Designing a minibinder for an Enterococcus faecium oxidoreductase

The target is a Gfo/Idh/MocA family oxidoreductase from Enterococcus faecium, or possibly one domain of it.

Target sequence: MNIGIIGLGSMGKRRLRLIQEHFNDILLCGVDTNEARRKEVEKEFGIPTYNSLTEAKNLFEINSVFVCTSPITHEFSIKESLNLDCTILTEINLL

Starting binder: QRKKSAVVFLLENKKGVKVFVPAVAEEKNKEEVVKELEEKTKEIAKKFNLKIIGKSDAKESKNRIAKIIFKVVQ

All structures and changes in binding described here are computed predictions, and none has been confirmed by measurement.

Trial 1. K40→E, in the binder's first helix, is predicted to be neutral. Lysine and glutamate both rest against target I92, although binder I68 loses its contact with target M1 in the variant. Reversing the charge matters little, probably because isoleucine meets only the nonpolar stem of either side chain. The starting design remains the running best.

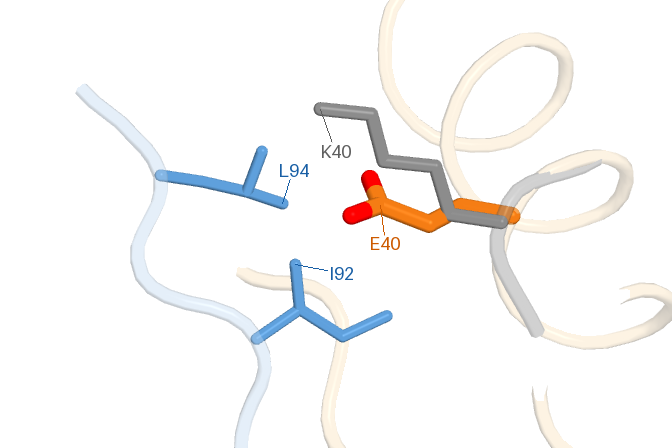
K40→E beside target I92 and L94, with the old side chain in gray, the new one in orange and target residues in blue. Here and below, any dashes link polar atoms that lie close in one sampled model; the text goes by what most predictions agree on, which may be fewer bonds.

Trial 2. F48→L, further along the same helix, ranks about level with the running best. Leucine reaches the same target residues as phenylalanine: E75, I78 and K79. This helical patch appears to accept a hydrophobic partner without needing an aromatic ring. F48 stays.

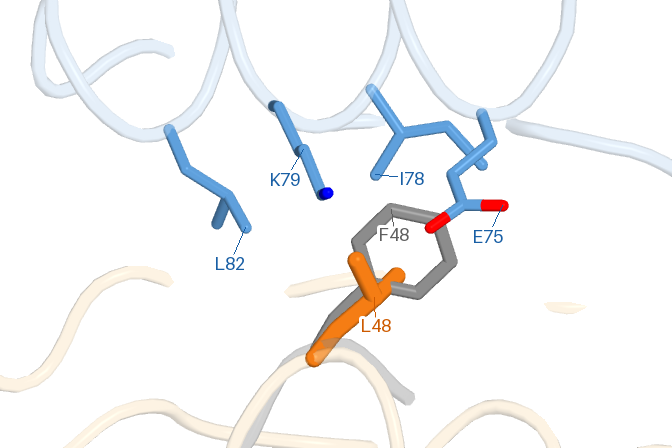
F48→L with target E75, I78, K79 and L82.

Trial 3. With F48→W, the modelled interaction is essentially unchanged. Tryptophan also covers target E75, I78 and K79. Elsewhere, binder V21 gains target L95, while binder V17 and L50 lose target L82 and binder I68 loses target M1. The larger ring seems to fit with some rearrangement but no net benefit, and it is not kept.

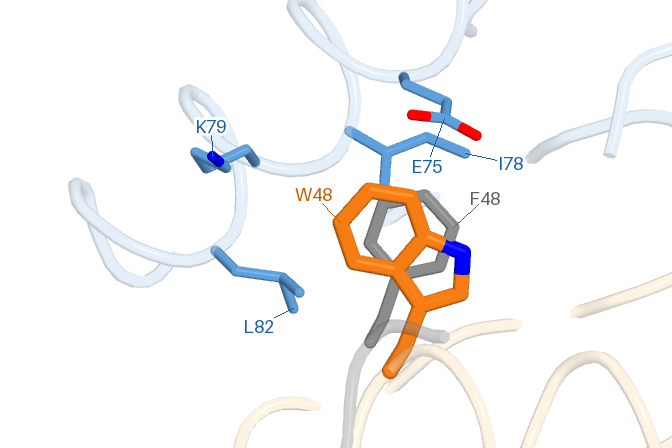
F48→W shown against target E75, I78, K79 and L82.

Trial 4. L37→W + K40→L, both in the first helix, brings neither a predicted gain nor a loss. The original side chains lie against target I92, whereas their replacements only graze it. Close packing from these positions therefore looks dispensable, and the added hydrophobic surface finds little to cover. Neither mutation is carried forward.

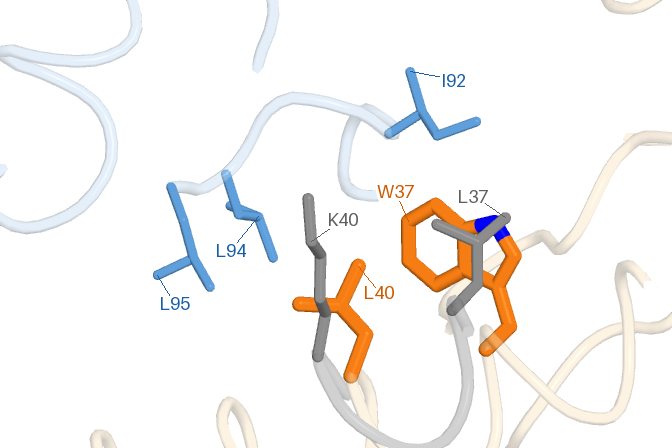
L37→W + K40→L near target I92, L94 and L95.

Trial 5. R64→K + I68→L, in the binder's second helix, is expected to make little difference. R64 touches target M1 and F23 and forms a salt bridge with target D25, while lysine makes no lasting contact. I68 meets target M1, I19, F23 and I26, of which leucine retains only F23. These losses do not explain the level outcome, but they suggest that the salt bridge is not essential. The running best stands.

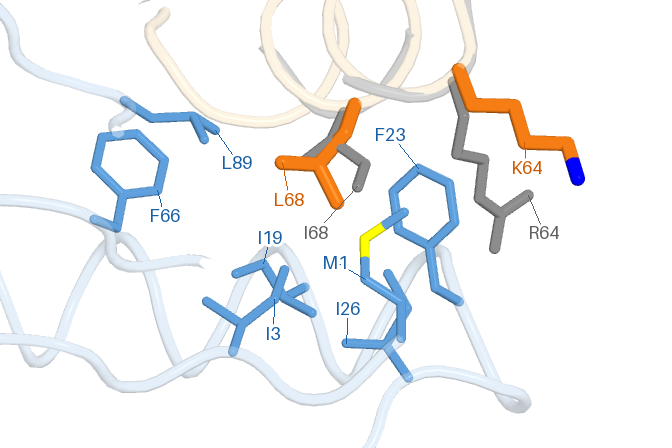
R64→K + I68→L among target M1, I3, I19, F23, I26, F66 and L89.

Trial 6. K40→F + K67→F, one mutation in each helix, ranks far worse. Beforehand, K40 lies against target I92 and K67 just brushes target F23. The variant cannot be placed on the target with confidence, so its contacts are unknown. Replacing charged side chains with rigid rings may disturb the fold or the docking, but neither mutation can be blamed individually. Both are dropped.

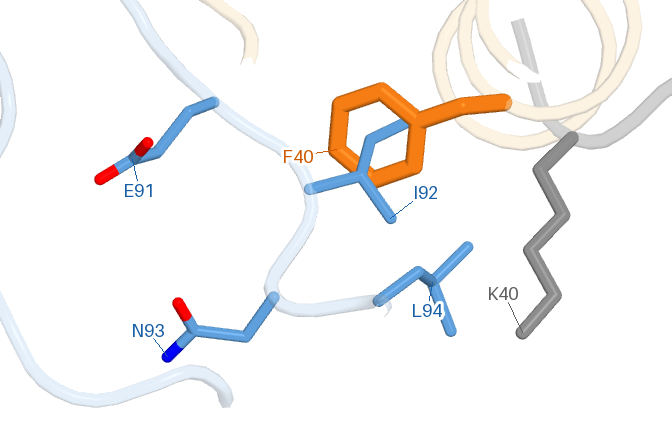
K40→F, with the variant laid onto the earlier design's pose, near target E91, I92, N93 and L94.

Trial 7. V21→W + F48→V is predicted to be deleterious. On the binder's second strand, position 21 exchanges target I92 for T90 and L94. In the first helix, V48 keeps target I78 and K79 but no longer reaches E75. Binder I44 also loses target I92, and the salt bridge from binder K47 to target E75 disappears. Tryptophan may push the helix aside, or valine may be too short for a site that accepts leucine and larger residues. The pair is discarded.

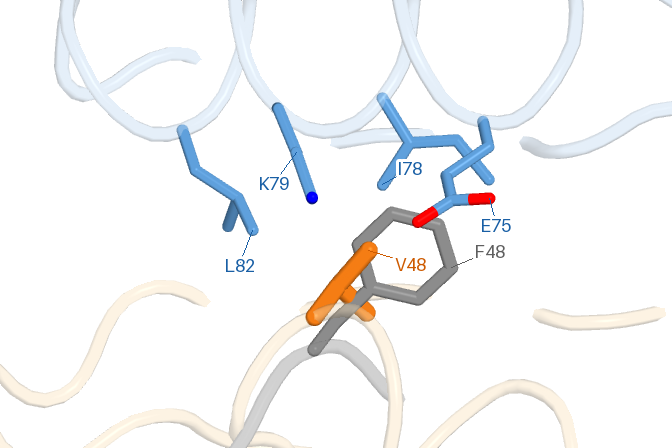
F48→V facing target E75, I78, K79 and L82.

Trial 8. K71→R, near the end of the second helix, leaves the ranking about where it was. Both side chains lie against target H22 and F23. Arginine preserves the positive charge and long stem without finding a new partner, which may be why little changes. Lysine is retained.

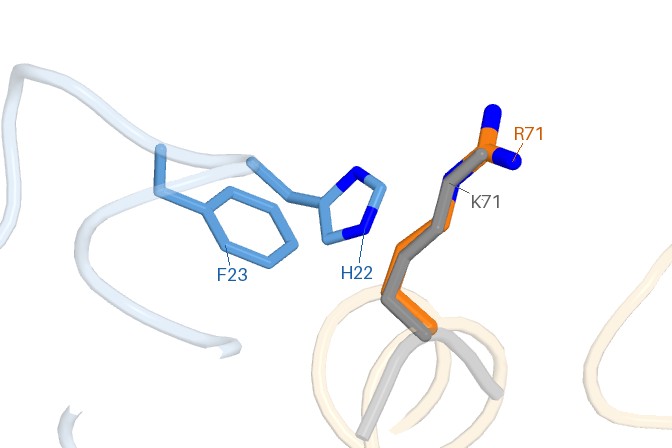
K71→R next to target H22 and F23.

Trial 9. R64→G produces a large predicted loss. Arginine contacts target M1, F23 and D25, whereas the glycine variant has no reliable modelled placement. The missing salt bridge is an unlikely explanation on its own, since lysine also gave it up in trial 5. More plausibly, glycine's flexible backbone destabilizes the second helix, which lysine and arginine both support. R64 stays.

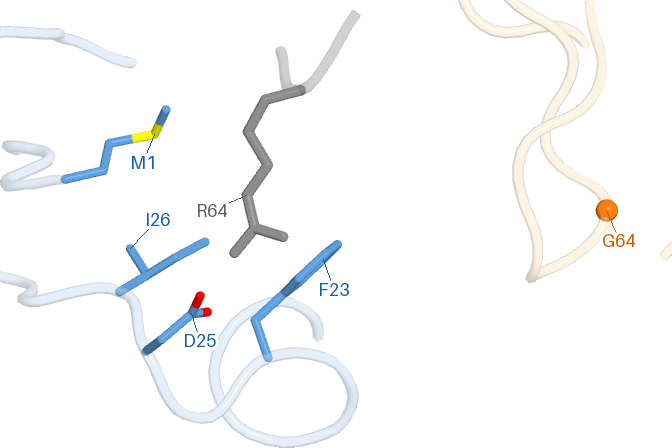
R64→G, with the variant superimposed on the earlier design's pose, beside target M1, F23, D25 and I26.

Trial 10. K67→R, also in the second helix, is expected neither to help nor to hurt. Each side chain makes only glancing contact with target F23. A conservative exchange at the rim of the interface has little to act on, and the starting design is still the running best.

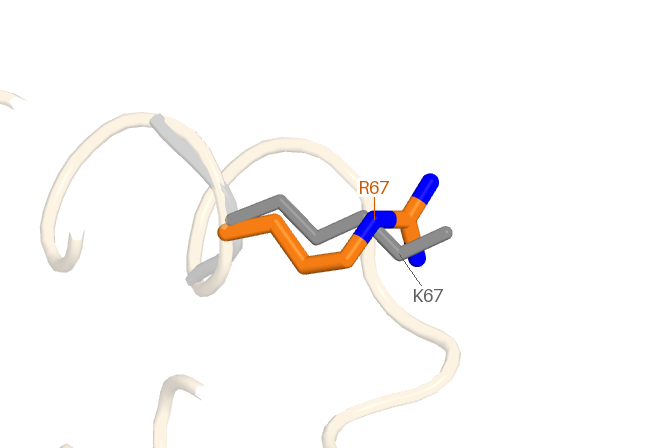
K67→R, with no target residue close enough to be drawn.

Trial 11. With L37→A + I65→F, the modelled interaction gets stronger. Alanine gives up the contact that L37 made with target I92. In the second helix, F65 keeps target M1 and L89 and extends to target S64 and T87, while binder I68 loses target M1. The ring's broader coverage of the target's strands is a plausible source of the gain, although neither mutation is tried alone. Both enter the new running best.

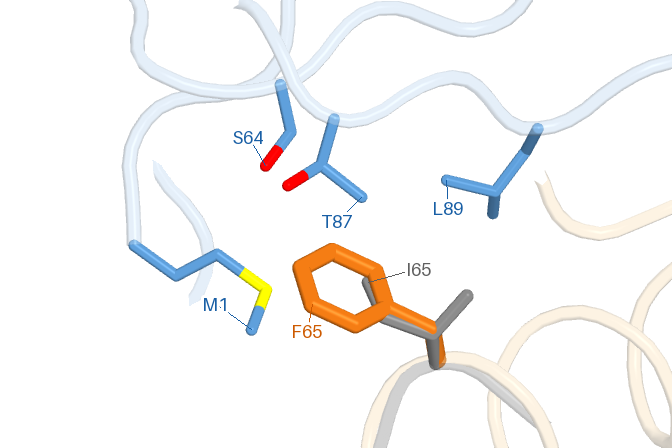
I65→F against target M1, S64, T87 and L89.

Trial 12. L11→F + K71→L ranks much the same as the new running best. Position 11, on the first strand, has no persistent target contact with either side chain. L71 keeps target H22 and F23 and adds target L18. Binder V21 and I68 also pick up target L94 and F66, respectively. The extra hydrophobic contacts do not translate into a predicted gain, and the pair is set aside.

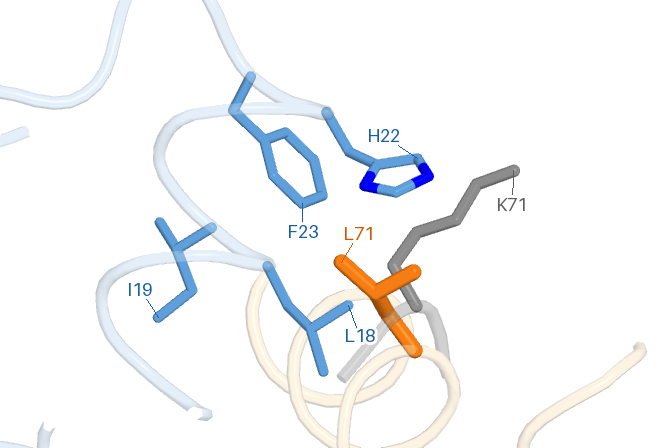
K71→L alongside target L18, I19, H22 and F23.

Trial 13. V72→K, at the end of the second helix, is expected to hurt. Valine nestles among target R15, L18, I19 and F66, and its backbone hydrogen-bonds to R15. Lysine still touches R15 and L18 but loses the rest, and it brings a positive charge close to that of R15. Repulsion and poorer hydrophobic packing probably outweigh a new contact between binder K67 and target F23. V72 stays.

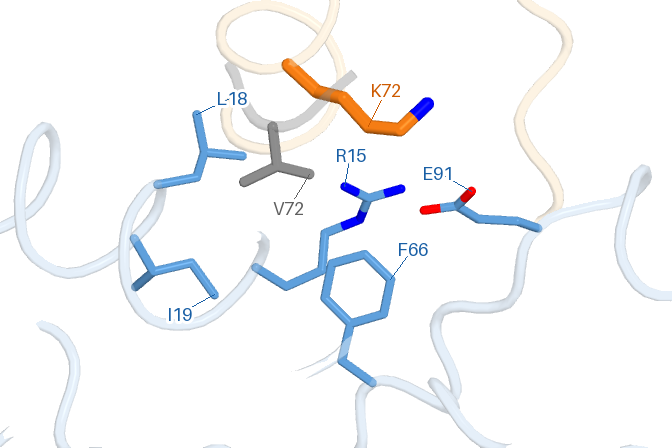
V72→K amid target R15, L18, I19, F66 and E91.

Trial 14. K47→H + K71→T is predicted to be beneficial. In the first helix, histidine still lies against target E75, replaces lysine's salt bridge to it with a hydrogen bond, and also touches target L95. T71 preserves the contacts with target H22 and F23, while binder V72 loses its backbone hydrogen bond to target R15. Shorter side chains may cost less flexibility on binding, but the contacts give no clear explanation and the credit cannot be divided. Both mutations join the running best.

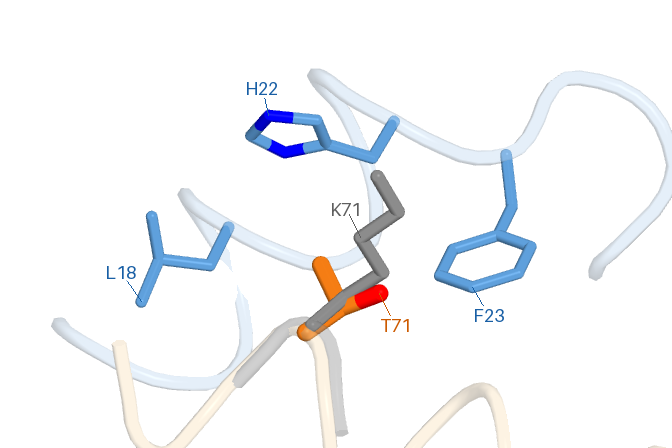
K71→T with target L18, H22 and F23.

Trial 15. P22→F, on the second strand, ranks better. Proline touches target T90 and E91. Phenylalanine keeps both, reaches target F66, and forms backbone hydrogen bonds with target T90 and I92. Proline has no backbone NH to donate, so replacing it likely lets the binder's strand pair further along the target's, while the ring adds hydrophobic contact. This single mutation is carried into the running best.

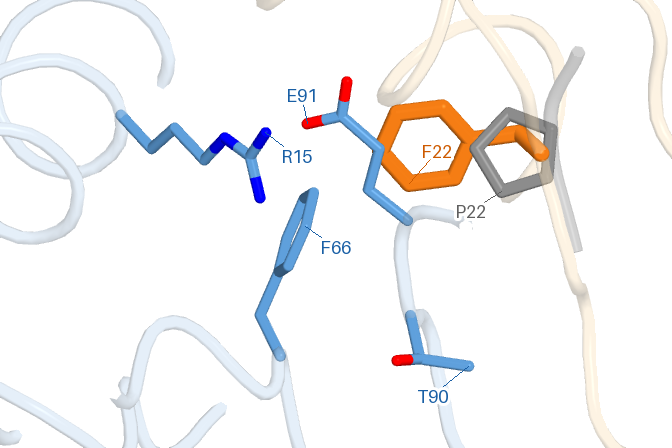
P22→F surrounded by target R15, F66, T90 and E91.

Trial 16. For V19→L + F22→Y, both on that strand, the predicted effect is neutral. Leucine rests on target I88 just as valine does. Tyrosine preserves the packing and backbone bonds of F22 and adds a hydrogen bond to target R15, while binder V21 gains target T90. The new hydrogen bond may only repay the cost of removing water from the polar groups. V19 and F22 remain.

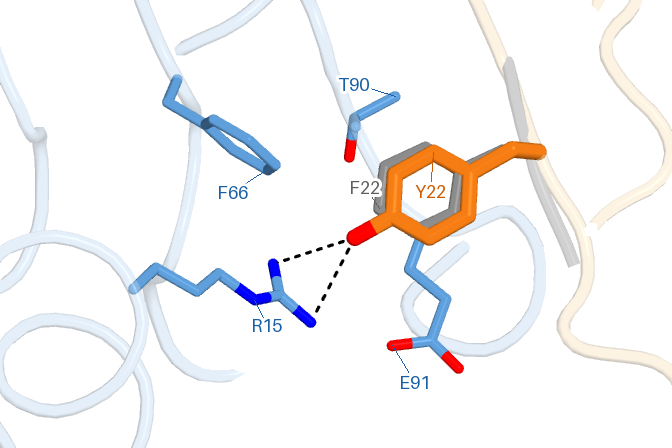
F22→Y near target R15, F66, T90 and E91.

Trial 17. N13→W + V72→D makes the modelled interaction weaker. On the first strand, tryptophan settles against target L82, which asparagine hardly reaches. D72 forms salt bridges with target R14 and R15 and a backbone hydrogen bond to R14, but it loses target I19 and F66 and sits near the like-charged target E91. The binder also loses its K15 salt bridge to target D85, its V17 contact with target L82 and its Q74 backbone bond to target R14. Together with trial 13, this suggests that position 72 suits a nonpolar residue better than either charge, though W13 may share the blame. Neither mutation is kept.

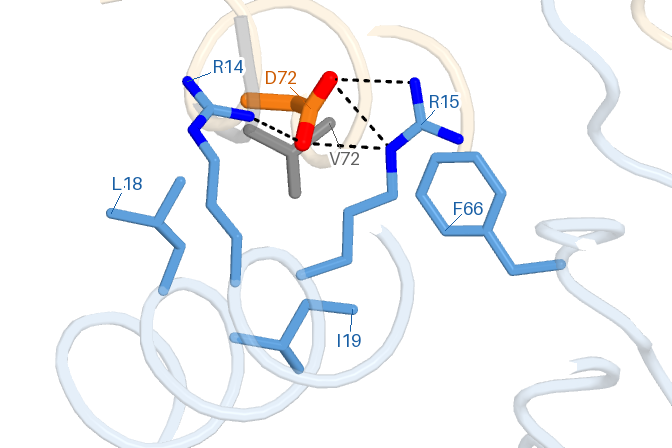
V72→D among target R14, R15, L18, I19 and F66.

Trial 18. G54→D + K71T's successor, T71→I, ranks on a par with the running best. Position 54, on the third strand, stays clear of the target before and after. I71 adds target L18 to H22 and F23, while binder R64 loses target F23. As with leucine in trial 12, reaching L18 comes with no predicted advantage, and the pair is not adopted.

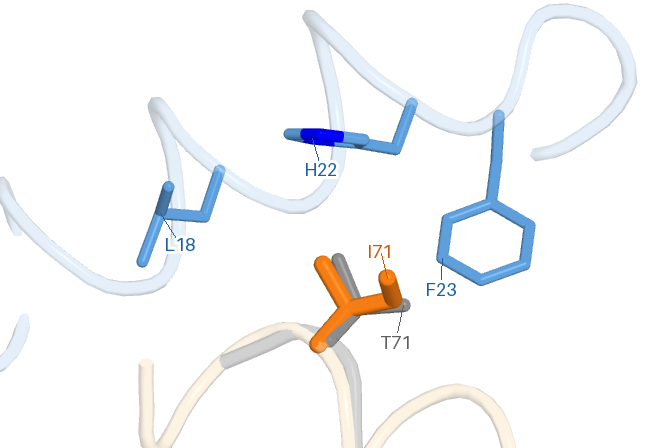
T71→I beside target L18, H22 and F23.

The overall best is the design from trial 15, carrying P22→F + L37→A + K47→H + I65→F + K71→T. It ranks far better than the starting binder, and its interface is predicted with confidence.

Final binder: QRKKSAVVFLLENKKGVKVFVFAVAEEKNKEEVVKEAEEKTKEIAKHFNLKIIGKSDAKESKNRFAKIIFTVVQ

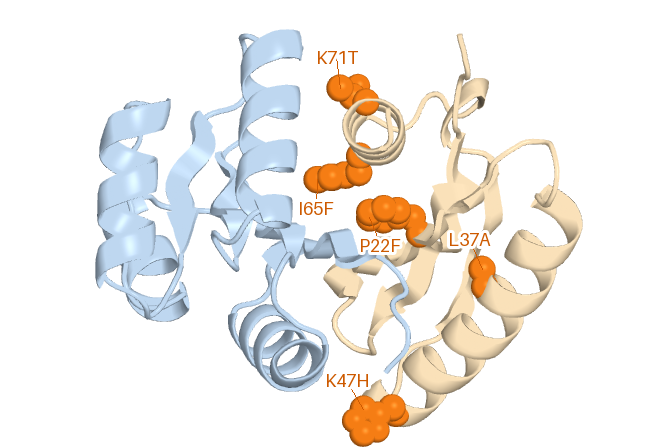
The whole final complex, with the target in pale blue, the binder in pale orange and the side chains that differ from the start as orange spheres.

Against this target, the predictions favor a paired strand supported by hydrophobic packing from the binder's helices. Binder K18, F20 and F22 make backbone hydrogen bonds along target I88, T90 and I92. Position 22 does best with a free backbone NH and an aromatic ring that reaches target F66, and tyrosine appears to serve as well as phenylalanine. Binder V17, V19 and V21 add compact nonpolar contacts.

On the second helix, the favored arrangement has phenylalanine at 65 over target M1, S64, T87 and L89, aliphatic residues at 68 and 69, and valine at 72 against target I19 and F66. Position 64 seems to need a helix-supporting residue more than a salt bridge. Position 71 tolerates varied side chains, with threonine in the best design. On the first helix, position 48 suits leucine or an aromatic residue against target I78 and K79, and histidine at 47 offers target E75 a hydrogen bond. Position 37 need not touch the target.

The predictions argue against proline at 22, glycine at 64 and charge at 72. They also disfavor phenylalanines at both 40 and 67, and tryptophan at 21 combined with valine at 48, although those pairs were never separated.